# Nanobody changes at a mixed charged and nonpolar site on a DUF4258 protein

A binder at this site must cover exposed nonpolar side chains while accommodating the acidic and basic groups around them, which are costly to bury without a partner. The target is a DUF4258 domain-containing protein from Rhodospirillales, and the binder is a nanobody. All structures, and all judgments of whether a change helps or harms binding, are computed rather than measured.

Target sequence: MPDPIPFRRPVNWQALRASDAERIVRERSEKTENVKLSEHAFDRIEERSIIADDVYDILRTGFIDGEPRADEDAWTVVMTKRMPGTRRAGVVTLIMQQDAAVFVKTVEWMDWTR

Starting nanobody: QVQLVESGGGLVQAGGSLRLSCAASERTFDFLMMGWFRQAPGKEREFVAAILWVNGRTDYADSVKGRFTISRDNNKNTISLQMNSLKPEDTAVYYCAASEDLVNPFDPDEADHWGQGTQVTVSS

Predicted complex (target, then binder):
């Protein structure tokens, strides 16, 4: 059975769906040049021993955590993935309708203990 | 500079309820996490509840789980803490906190901004 045609309808950027946000992040991040790391994200990668290749892996094959959130002219999308060694990492991104970039705001281990 | 303003504190009898609110003076989209801490006289400030502002996930201290509920209001620059089944040991100054980064929500040293606090007193 072919995929429903709705998978090809325009994305509703006024009320971004989680499934659309996840797909957009995955698709855009296939091109490394679309992934823009902030200075803060670079610092956090070093501090947390998360290598840059892991960030790309999380963006390309990870899953959205929670719902996308409107942030002025952009949407904040959190992508997560269970990494080797049983830890879970998260990447906080911004995406915009008119830009192919995935802007990485920060990266963190999300398996905190109390 | 961002200011956090708590409200809703007061005196209540054990078993009662209160609802705290915290409003940010600027857009909450600069925050990734918000939460509540409390400090009783002579004790260290302790974690109560947090919400990952970016996606709405919540976490609670074991001592309040099932009794307290943190939520985001429809106004995106405000969080609330619904406190039910209050006990005398819940008596404390309650502080709103926020971080502009994705941090360990249980560590008060990770918060970037703090409110001035609102007193909650639970009498027996």
């Amino acid at each position: 059975m072919p995929d429903p045609i709705p998978f090809r309808r325009p994305v509703n950027w006024q009320a971004l769906r989680a499934s659309d946000a996840e797909r957009i992040v995955r698709e855009r991040s296939e091109k490394t040049e679309n992934v823009k790391l902030s200075e803060h994200a670079f610092d956090r990668i070093e501090e947390r021993s998360i290598i840059a290749d892991d960030v790309y892996d999380i963006l390309r094959t990870g899953f959205i955590d929670g719902e996308p959130r409107a942030d002025e002219d952009a949407w904040t999308v959190v992508m997560t993935k269970r990494m080797p060694g049983t830890r879970r990492a998260g990447v906080v991104t911004l995406i915009m309708q008119q830009d192919a970039a995935v802007f990485v705001k920060t990266v963190e281990w999300m398996d905190w203990t109390r | 500079q961002v200011q956090l303003v708590e409200s809703g504190g007061g005196l209540v009898q054990a078993g009662g309820s209160l609802r705290l609110s915290c409003a940010a003076s600027e857009r909450t989209f600069d925050f990734l996490m918000m939460g509540w801490f409390r400090q009783a006289p002579g004790k260290e400030r302790e974690f109560v509840a947090a919400i990952l502002w970016v996606n709405g996930r919540t976490d609670y201290a074991d001592s309040v789980k099932g009794r307290f509920t943190i939520s985001r209001d429809n106004n995106k620059n405000t969080i609330s803490l619904q406190m039910n089944s209050l006990k005398p040991e819940d008596t404390a100054v309650y502080y709103c906190a926020a971080s502009e980064d994705l941090v360990n929500p249980f560590d008060p040293d990770e918060a970037d901004h703090w409110g001035q606090g609102t007193q909650v007193t639970v009498s027996s």

Numbering runs sequentially along each chain, not by an antibody scheme. Every change is in the binder, and each mutant is built on and compared with the best design so far.

## Val54 to Gly and Leu102 to Phe

With glycine in place of Val54 and phenylalanine in place of Leu102, the binder's predicted hold loosens. Val54, in CDR2, originally rests on target Thr76 and Val78. Leu102, in CDR3, lies against target Glu108, Met110 and Trp112, and its backbone hydrogen-bonds to Arg44. The mutant has no reliable modelled placement, and lost packing at 54 cannot be separated from possible crowding at 102.

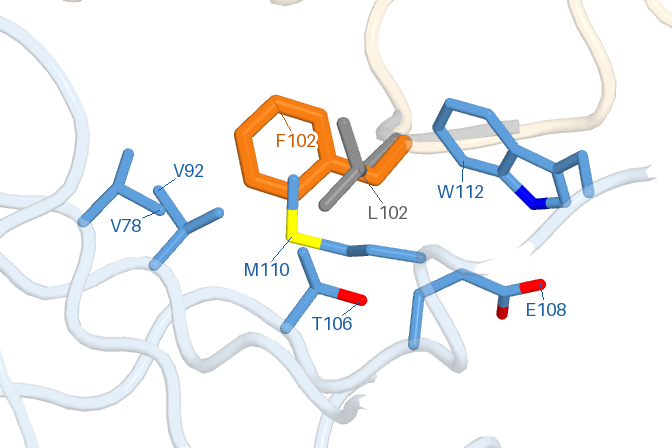
Phenylalanine (new, orange) in place of Leu102 (old, gray) is overlaid on the earlier pose near target Glu108, Met110 and Trp112 (blue). Dashes in these pictures mark polar contacts in a single prediction; the discussion ignores those that don't recur across predictions.

## Asn55 to Tyr and Leu102 to Gln

Tyrosine in place of Asn55 and glutamine in place of Leu102 give poorer predicted binding. Asn55, in CDR2, hydrogen-bonds to the side chain and backbone of target Asp65. A bulky ring may disrupt those bonds, while glutamine makes position 102 polar. No dependable pose distinguishes these explanations.

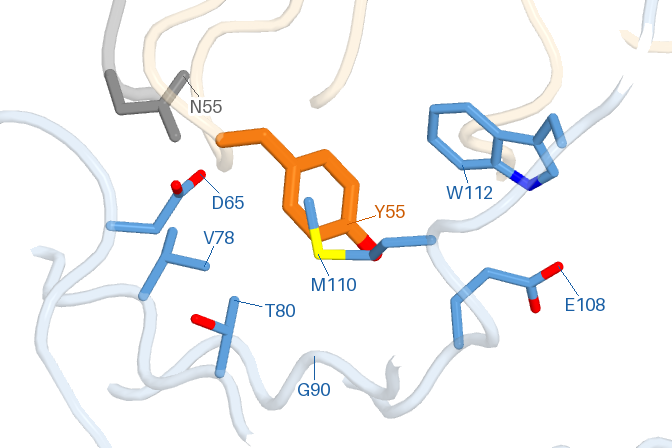
Tyrosine in place of Asn55 is overlaid on the earlier pose near target Asp65 and Val78.

## Asp101 to Thr and Leu102 to Phe

Carrying threonine in place of Asp101 and phenylalanine in place of Leu102, the nanobody is expected to bind less readily. Asp101, in CDR3, forms a salt bridge with target Arg44 and hydrogen bonds with His40 and Thr106. The mutant gives up that charge and enlarges its neighbour, and its position on the target is uncertain.

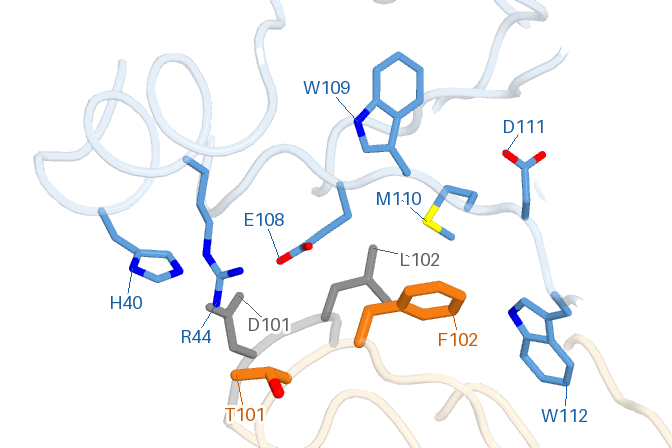
Threonine in place of Asp101 and phenylalanine in place of Leu102 are shown with target His40, Arg44 and Trp112.

## Phe106 to Glu

Glutamate in place of Phe106 probably makes a much worse binder. The original CDR3 ring lies against Trp112, Thr113 and Arg114 at the target's C-terminus. No trustworthy pose emerges, suggesting that a possible charge pair with Arg114 cannot replace the aromatic surface.

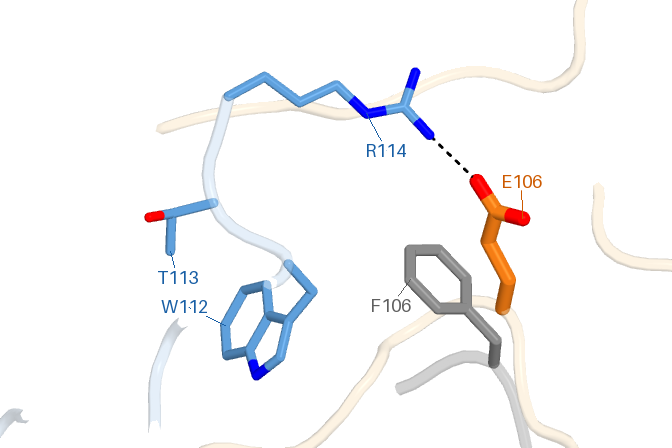
Glutamate in place of Phe106 is shown with target Trp112, Thr113 and Arg114.

## Asp101 to Thr

With threonine in place of Asp101 alone, the computed hold weakens. The binder cannot be placed reliably even with Leu102 intact. A neutral hydroxyl is presumably a poor substitute for a carboxylate that engages target His40, Arg44 and Thr106 together.

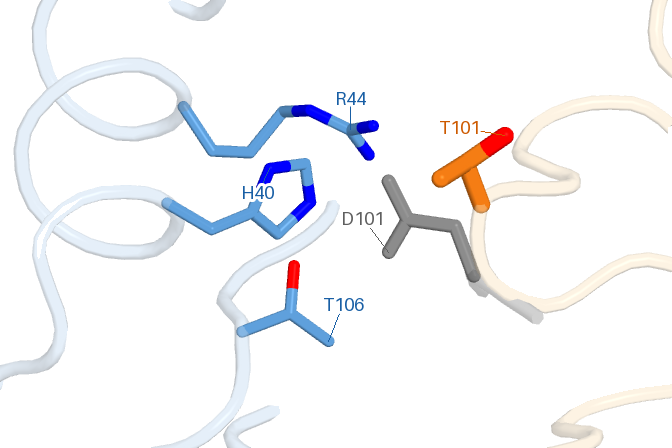
Threonine in place of Asp101 is overlaid on the earlier pose beside target His40, Arg44 and Thr106.

## Asp101 to Gly

Glycine in place of Asp101 gives far poorer predicted binding, again with no settled pose. It removes the side chain that pairs with the target's helical His40 and Arg44, and may also make CDR3 more flexible.

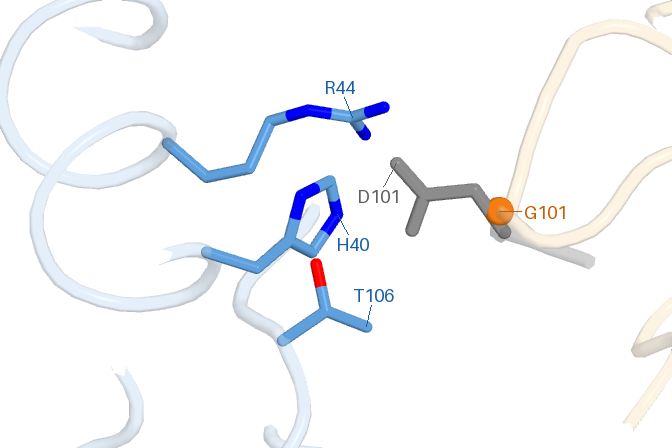
Glycine in place of Asp101 is shown with target His40, Arg44 and Thr106.

## Val54 to Phe

With phenylalanine in place of Val54, the nanobody is predicted to bind more readily. The ring keeps valine's contact with target Val78, leaves Thr76 and reaches Asp65 and Met110, while the backbone gains a hydrogen bond to that of Glu67. This wider coverage apparently outweighs lost contacts, including the bond from binder Asn55 to the target's Asp65 backbone. Phe54 is carried forward.

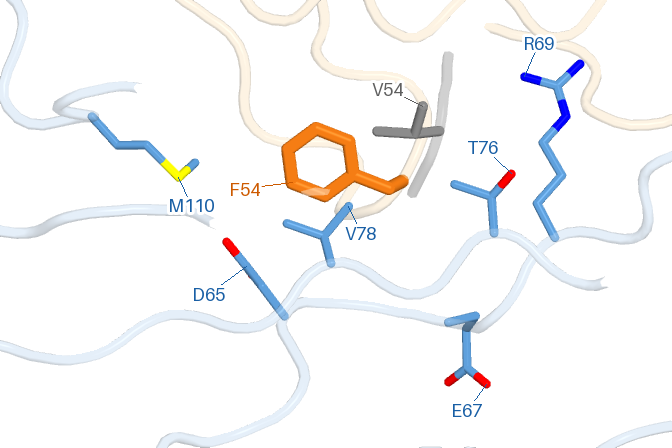
Phenylalanine in place of Val54 is shown with target Asp65, Glu67, Val78 and Met110.

## Phe54 to Arg

Arginine in place of Phe54 is probably a much worse choice, and it yields no credible pose. Although target Asp65 is nearby, a charged group likely suits Val78 and Met110 less well than the ring does.

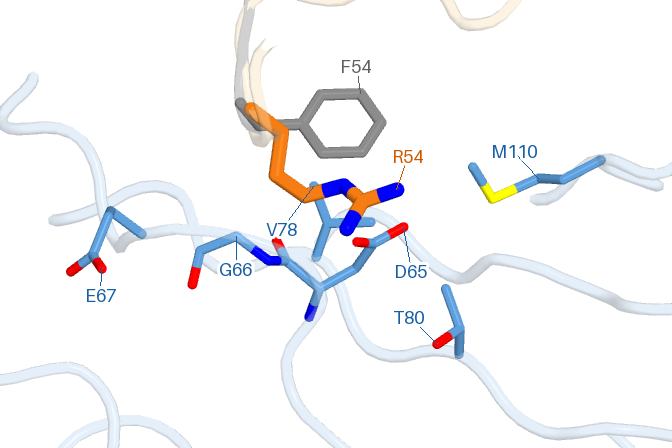
Arginine in place of Phe54 is overlaid on the earlier pose near target Asp65, Val78 and Met110.

## Phe29 to Asp and Asp101 to His

With aspartate in place of Phe29 and histidine in place of Asp101, the predicted hold loosens sharply. Phe29, in CDR1, only grazes target Arg69, whereas Asp101 supplies the salt bridge to Arg44. Losing that bridge would fit the earlier mutants, but the pose is unresolved and neither change is isolated.

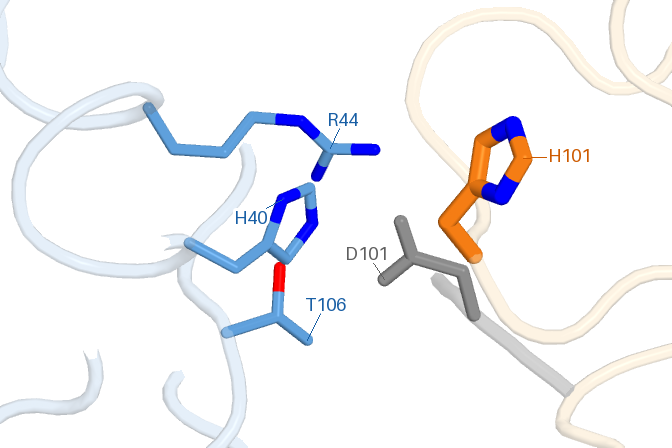
Histidine in place of Asp101 is overlaid on the earlier pose beside target His40, Arg44 and Thr106.

## Phe29 to Ser and Phe106 to Tyr

Serine in place of Phe29 and tyrosine in place of Phe106 improve predicted binding. Ser29 makes no lasting target contact, and Tyr106 preserves the aromatic packing on target Trp112, Thr113 and Arg114. Binder Asp59 also settles against Arg114. The contacts do not show which change is responsible, and both are kept.

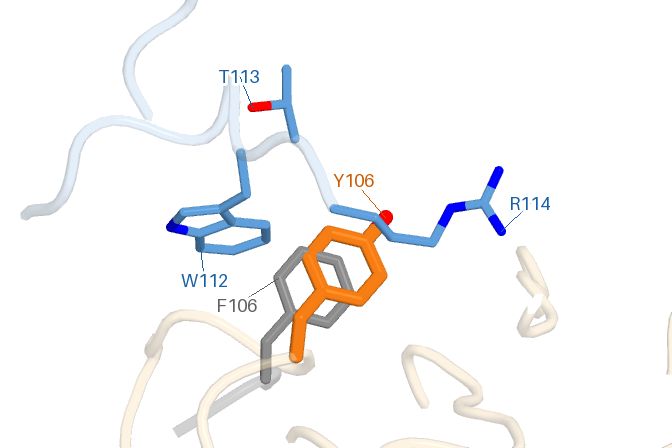
Tyrosine in place of Phe106 is shown with target Trp112, Thr113 and Arg114.

## Phe54 to Val

With valine in place of Phe54, the nanobody is expected to bind far less readily. The pose shifts, and this reversion returns to target Thr76 and Val78, losing Met110 and the Glu67 backbone bond. Binder Asn55 and Arg57 regain polar contacts with target Asp65, which evidently do not compensate.

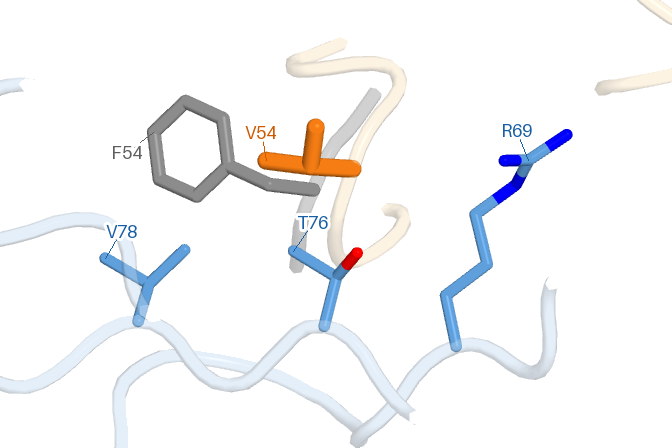
Valine in place of Phe54 is shown near target Thr76 and Val78, with the earlier binder overlaid on the new pose.

## Phe54 to Ile

Isoleucine in place of Phe54 probably yields a much weaker binder. It touches target Thr76, Val78 and Val92 but, like valine, misses Met110 and the Glu67 backbone. Nonpolar character alone appears insufficient without the ring's reach and shape.

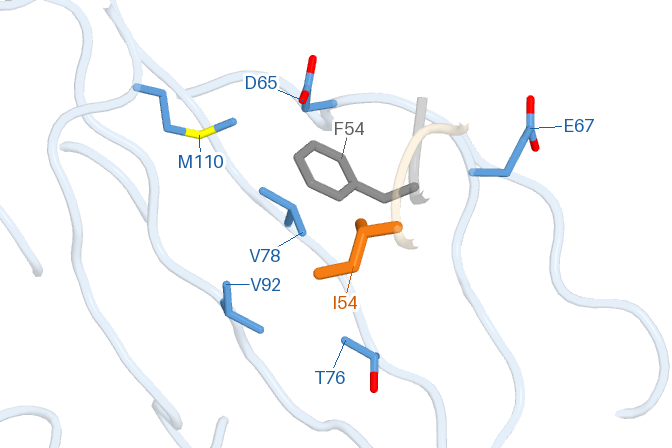
Isoleucine in place of Phe54 is shown with target Thr76, Val78, Val92 and Met110.

## Leu102 to Val

With valine in place of Leu102, the modelled hold slackens greatly. Valine keeps the backbone bond to target Arg44, still touches Glu108 and Trp112, and adds Thr106. However, it loses leucine's contacts in this design with target Gly90, Val92 and Met110. The shorter side chain seems to underfill this space.

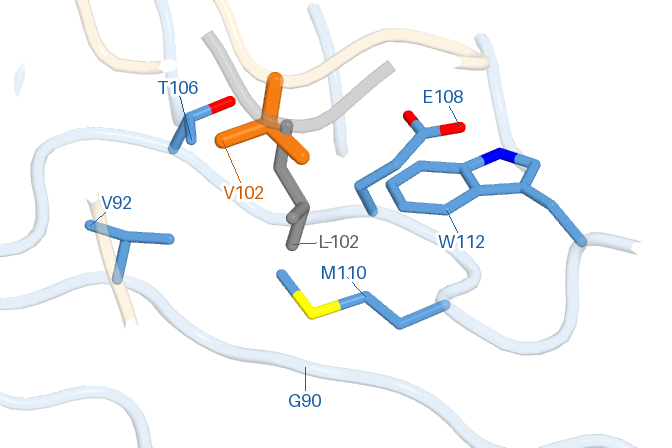
Valine in place of Leu102 is shown with target Gly90, Val92, Thr106 and Met110.

## Asp59 to Tyr

Tyrosine in place of Asp59 leaves predicted binding essentially unaffected. This CDR2 position trades a salt bridge with target Arg114 for packing on Trp112. Binder Leu52 also reaches Trp112, while framework Phe47 and Tyr60 release Arg114. Gains and losses plausibly cancel, and Asp59 stays.

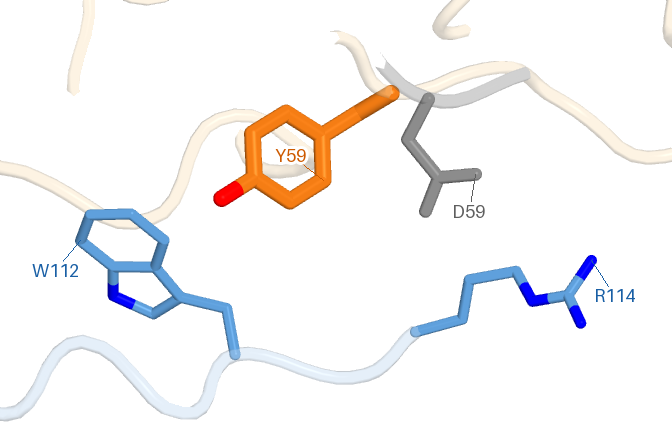
Tyrosine in place of Asp59 is shown with target Trp112 and Arg114.

## Phe31 to His and Asp59 to Thr

Given histidine in place of Phe31 and threonine in place of Asp59, the nanobody is predicted to bind much less readily. Phe31, in CDR1, hydrogen-bonds to target Arg69 through its backbone. Threonine gives up the Arg114 salt bridge without offering a ring, but with no firm pose, either change could be responsible.

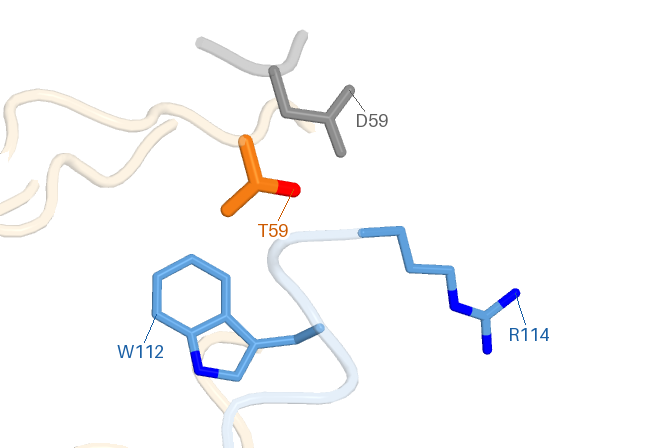
Threonine in place of Asp59 is shown with target Trp112 and Arg114.

## Phe31 to Tyr

Tyrosine in place of Phe31 is probably neutral for binding. The backbone bond to target Arg69 persists, and the added hydroxyl finds no target partner, which may explain the lack of effect. Phe31 is retained.

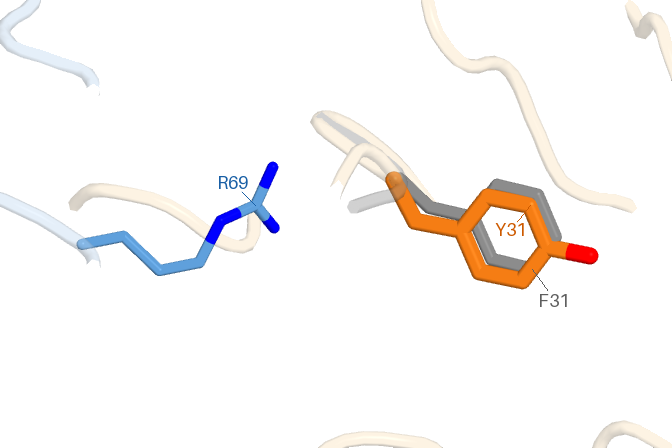
Tyrosine in place of Phe31 is shown with target Arg69.

## Phe54 to Asn

With asparagine in place of Phe54, the predicted hold weakens greatly. Asparagine keeps target Val78 and the Glu67 backbone bond and adds hydrogen bonds to Asp65, but loses Met110. The backbone bond is therefore not enough, and the ring's packing appears to matter more than added polar contacts.

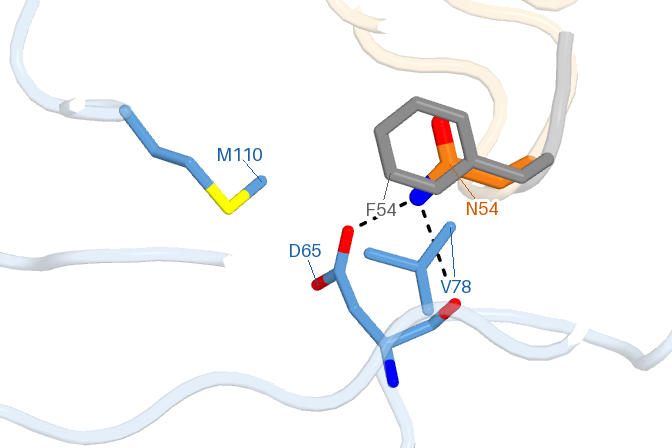
Asparagine in place of Phe54 is shown with target Asp65, Val78 and Met110.

## Trp53 to Met

Methionine in place of Trp53 improves computed binding. This CDR2 position exchanges packing on target Arg69 for a backbone hydrogen bond to it, while binder Phe31 loses its own. Binder Asp30 no longer lies near the like-charged target Asp71, but binder Arg72 approaches target Arg69. These mixed effects do not clearly explain the gain. Met53 is carried forward.

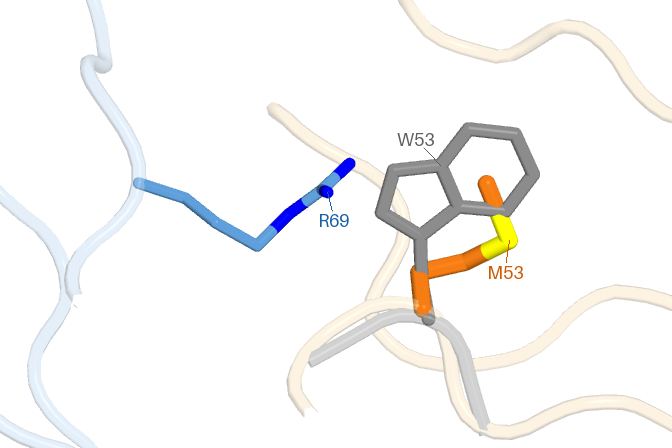
Methionine in place of Trp53 is shown with target Arg69.

## Asp59 to Gln

With glutamine in place of Asp59, the nanobody is expected to bind less readily. The salt bridge to target Arg114 disappears, as do that residue's contacts with binder Phe47, Tyr60 and Asp62. Glutamine only brushes target Trp112, so it seems to lack the compensation that tyrosine provides.

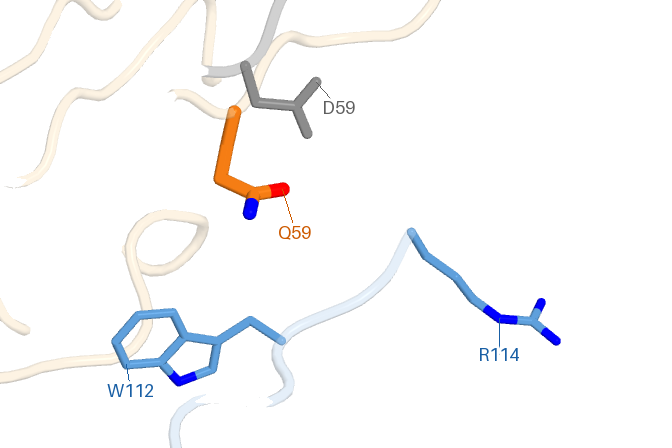
Glutamine in place of Asp59 is shown with target Trp112 and Arg114.

## The resulting design

The best design overall carries Ser29, Met53, Phe54 and Tyr106. It has a confidently modelled interface and is predicted to bind far better than the starting nanobody.

Final sequence: QVQLVESGGGLVQAGGSLRLSCAASERTSDFLMMGWFRQAPGKEREFVAAILMFNGRTDYADSVKGRFTISRDNNKNTISLQMNSLKPEDTAVYYCAASEDLVNPYDPDEADHWGQGTQVTVSS

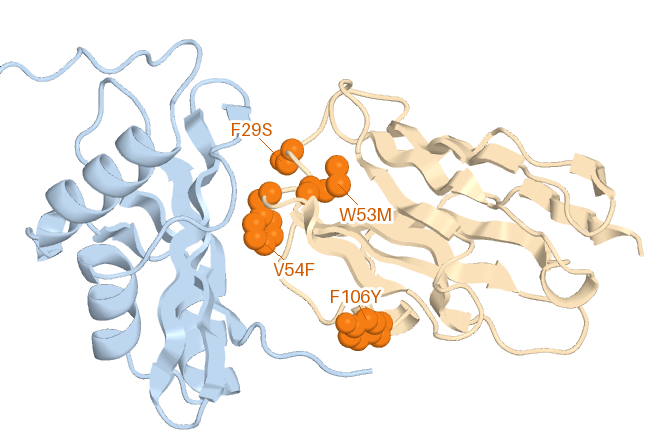
The final complex shows the target in pale blue, the binder in pale orange and the changed side chains as orange spheres.

## What this target wants from a binder

The predictions favor an aromatic ring at binder position 54 and leucine at 102, which between them cover target Val78, Val92, Met110 and Trp112. They favor aspartate at 101, facing target His40, Arg44 and Thr106, and an aromatic side chain at 106 against the target's C-terminal tail. At 59, aspartate pairs with target Arg114, although tyrosine performs similarly where tested. Methionine is preferred to tryptophan at 53, and position 29 needs no ring in the design carrying Tyr106.

The predictions disfavor branched aliphatic, polar or positively charged residues at 54, a shorter side chain at 102, loss of the carboxylate at 101, glutamate at 106 and glutamine at 59. Across these mutants, a new salt bridge or hydrogen bond does not appear to repay lost packing on target Met110.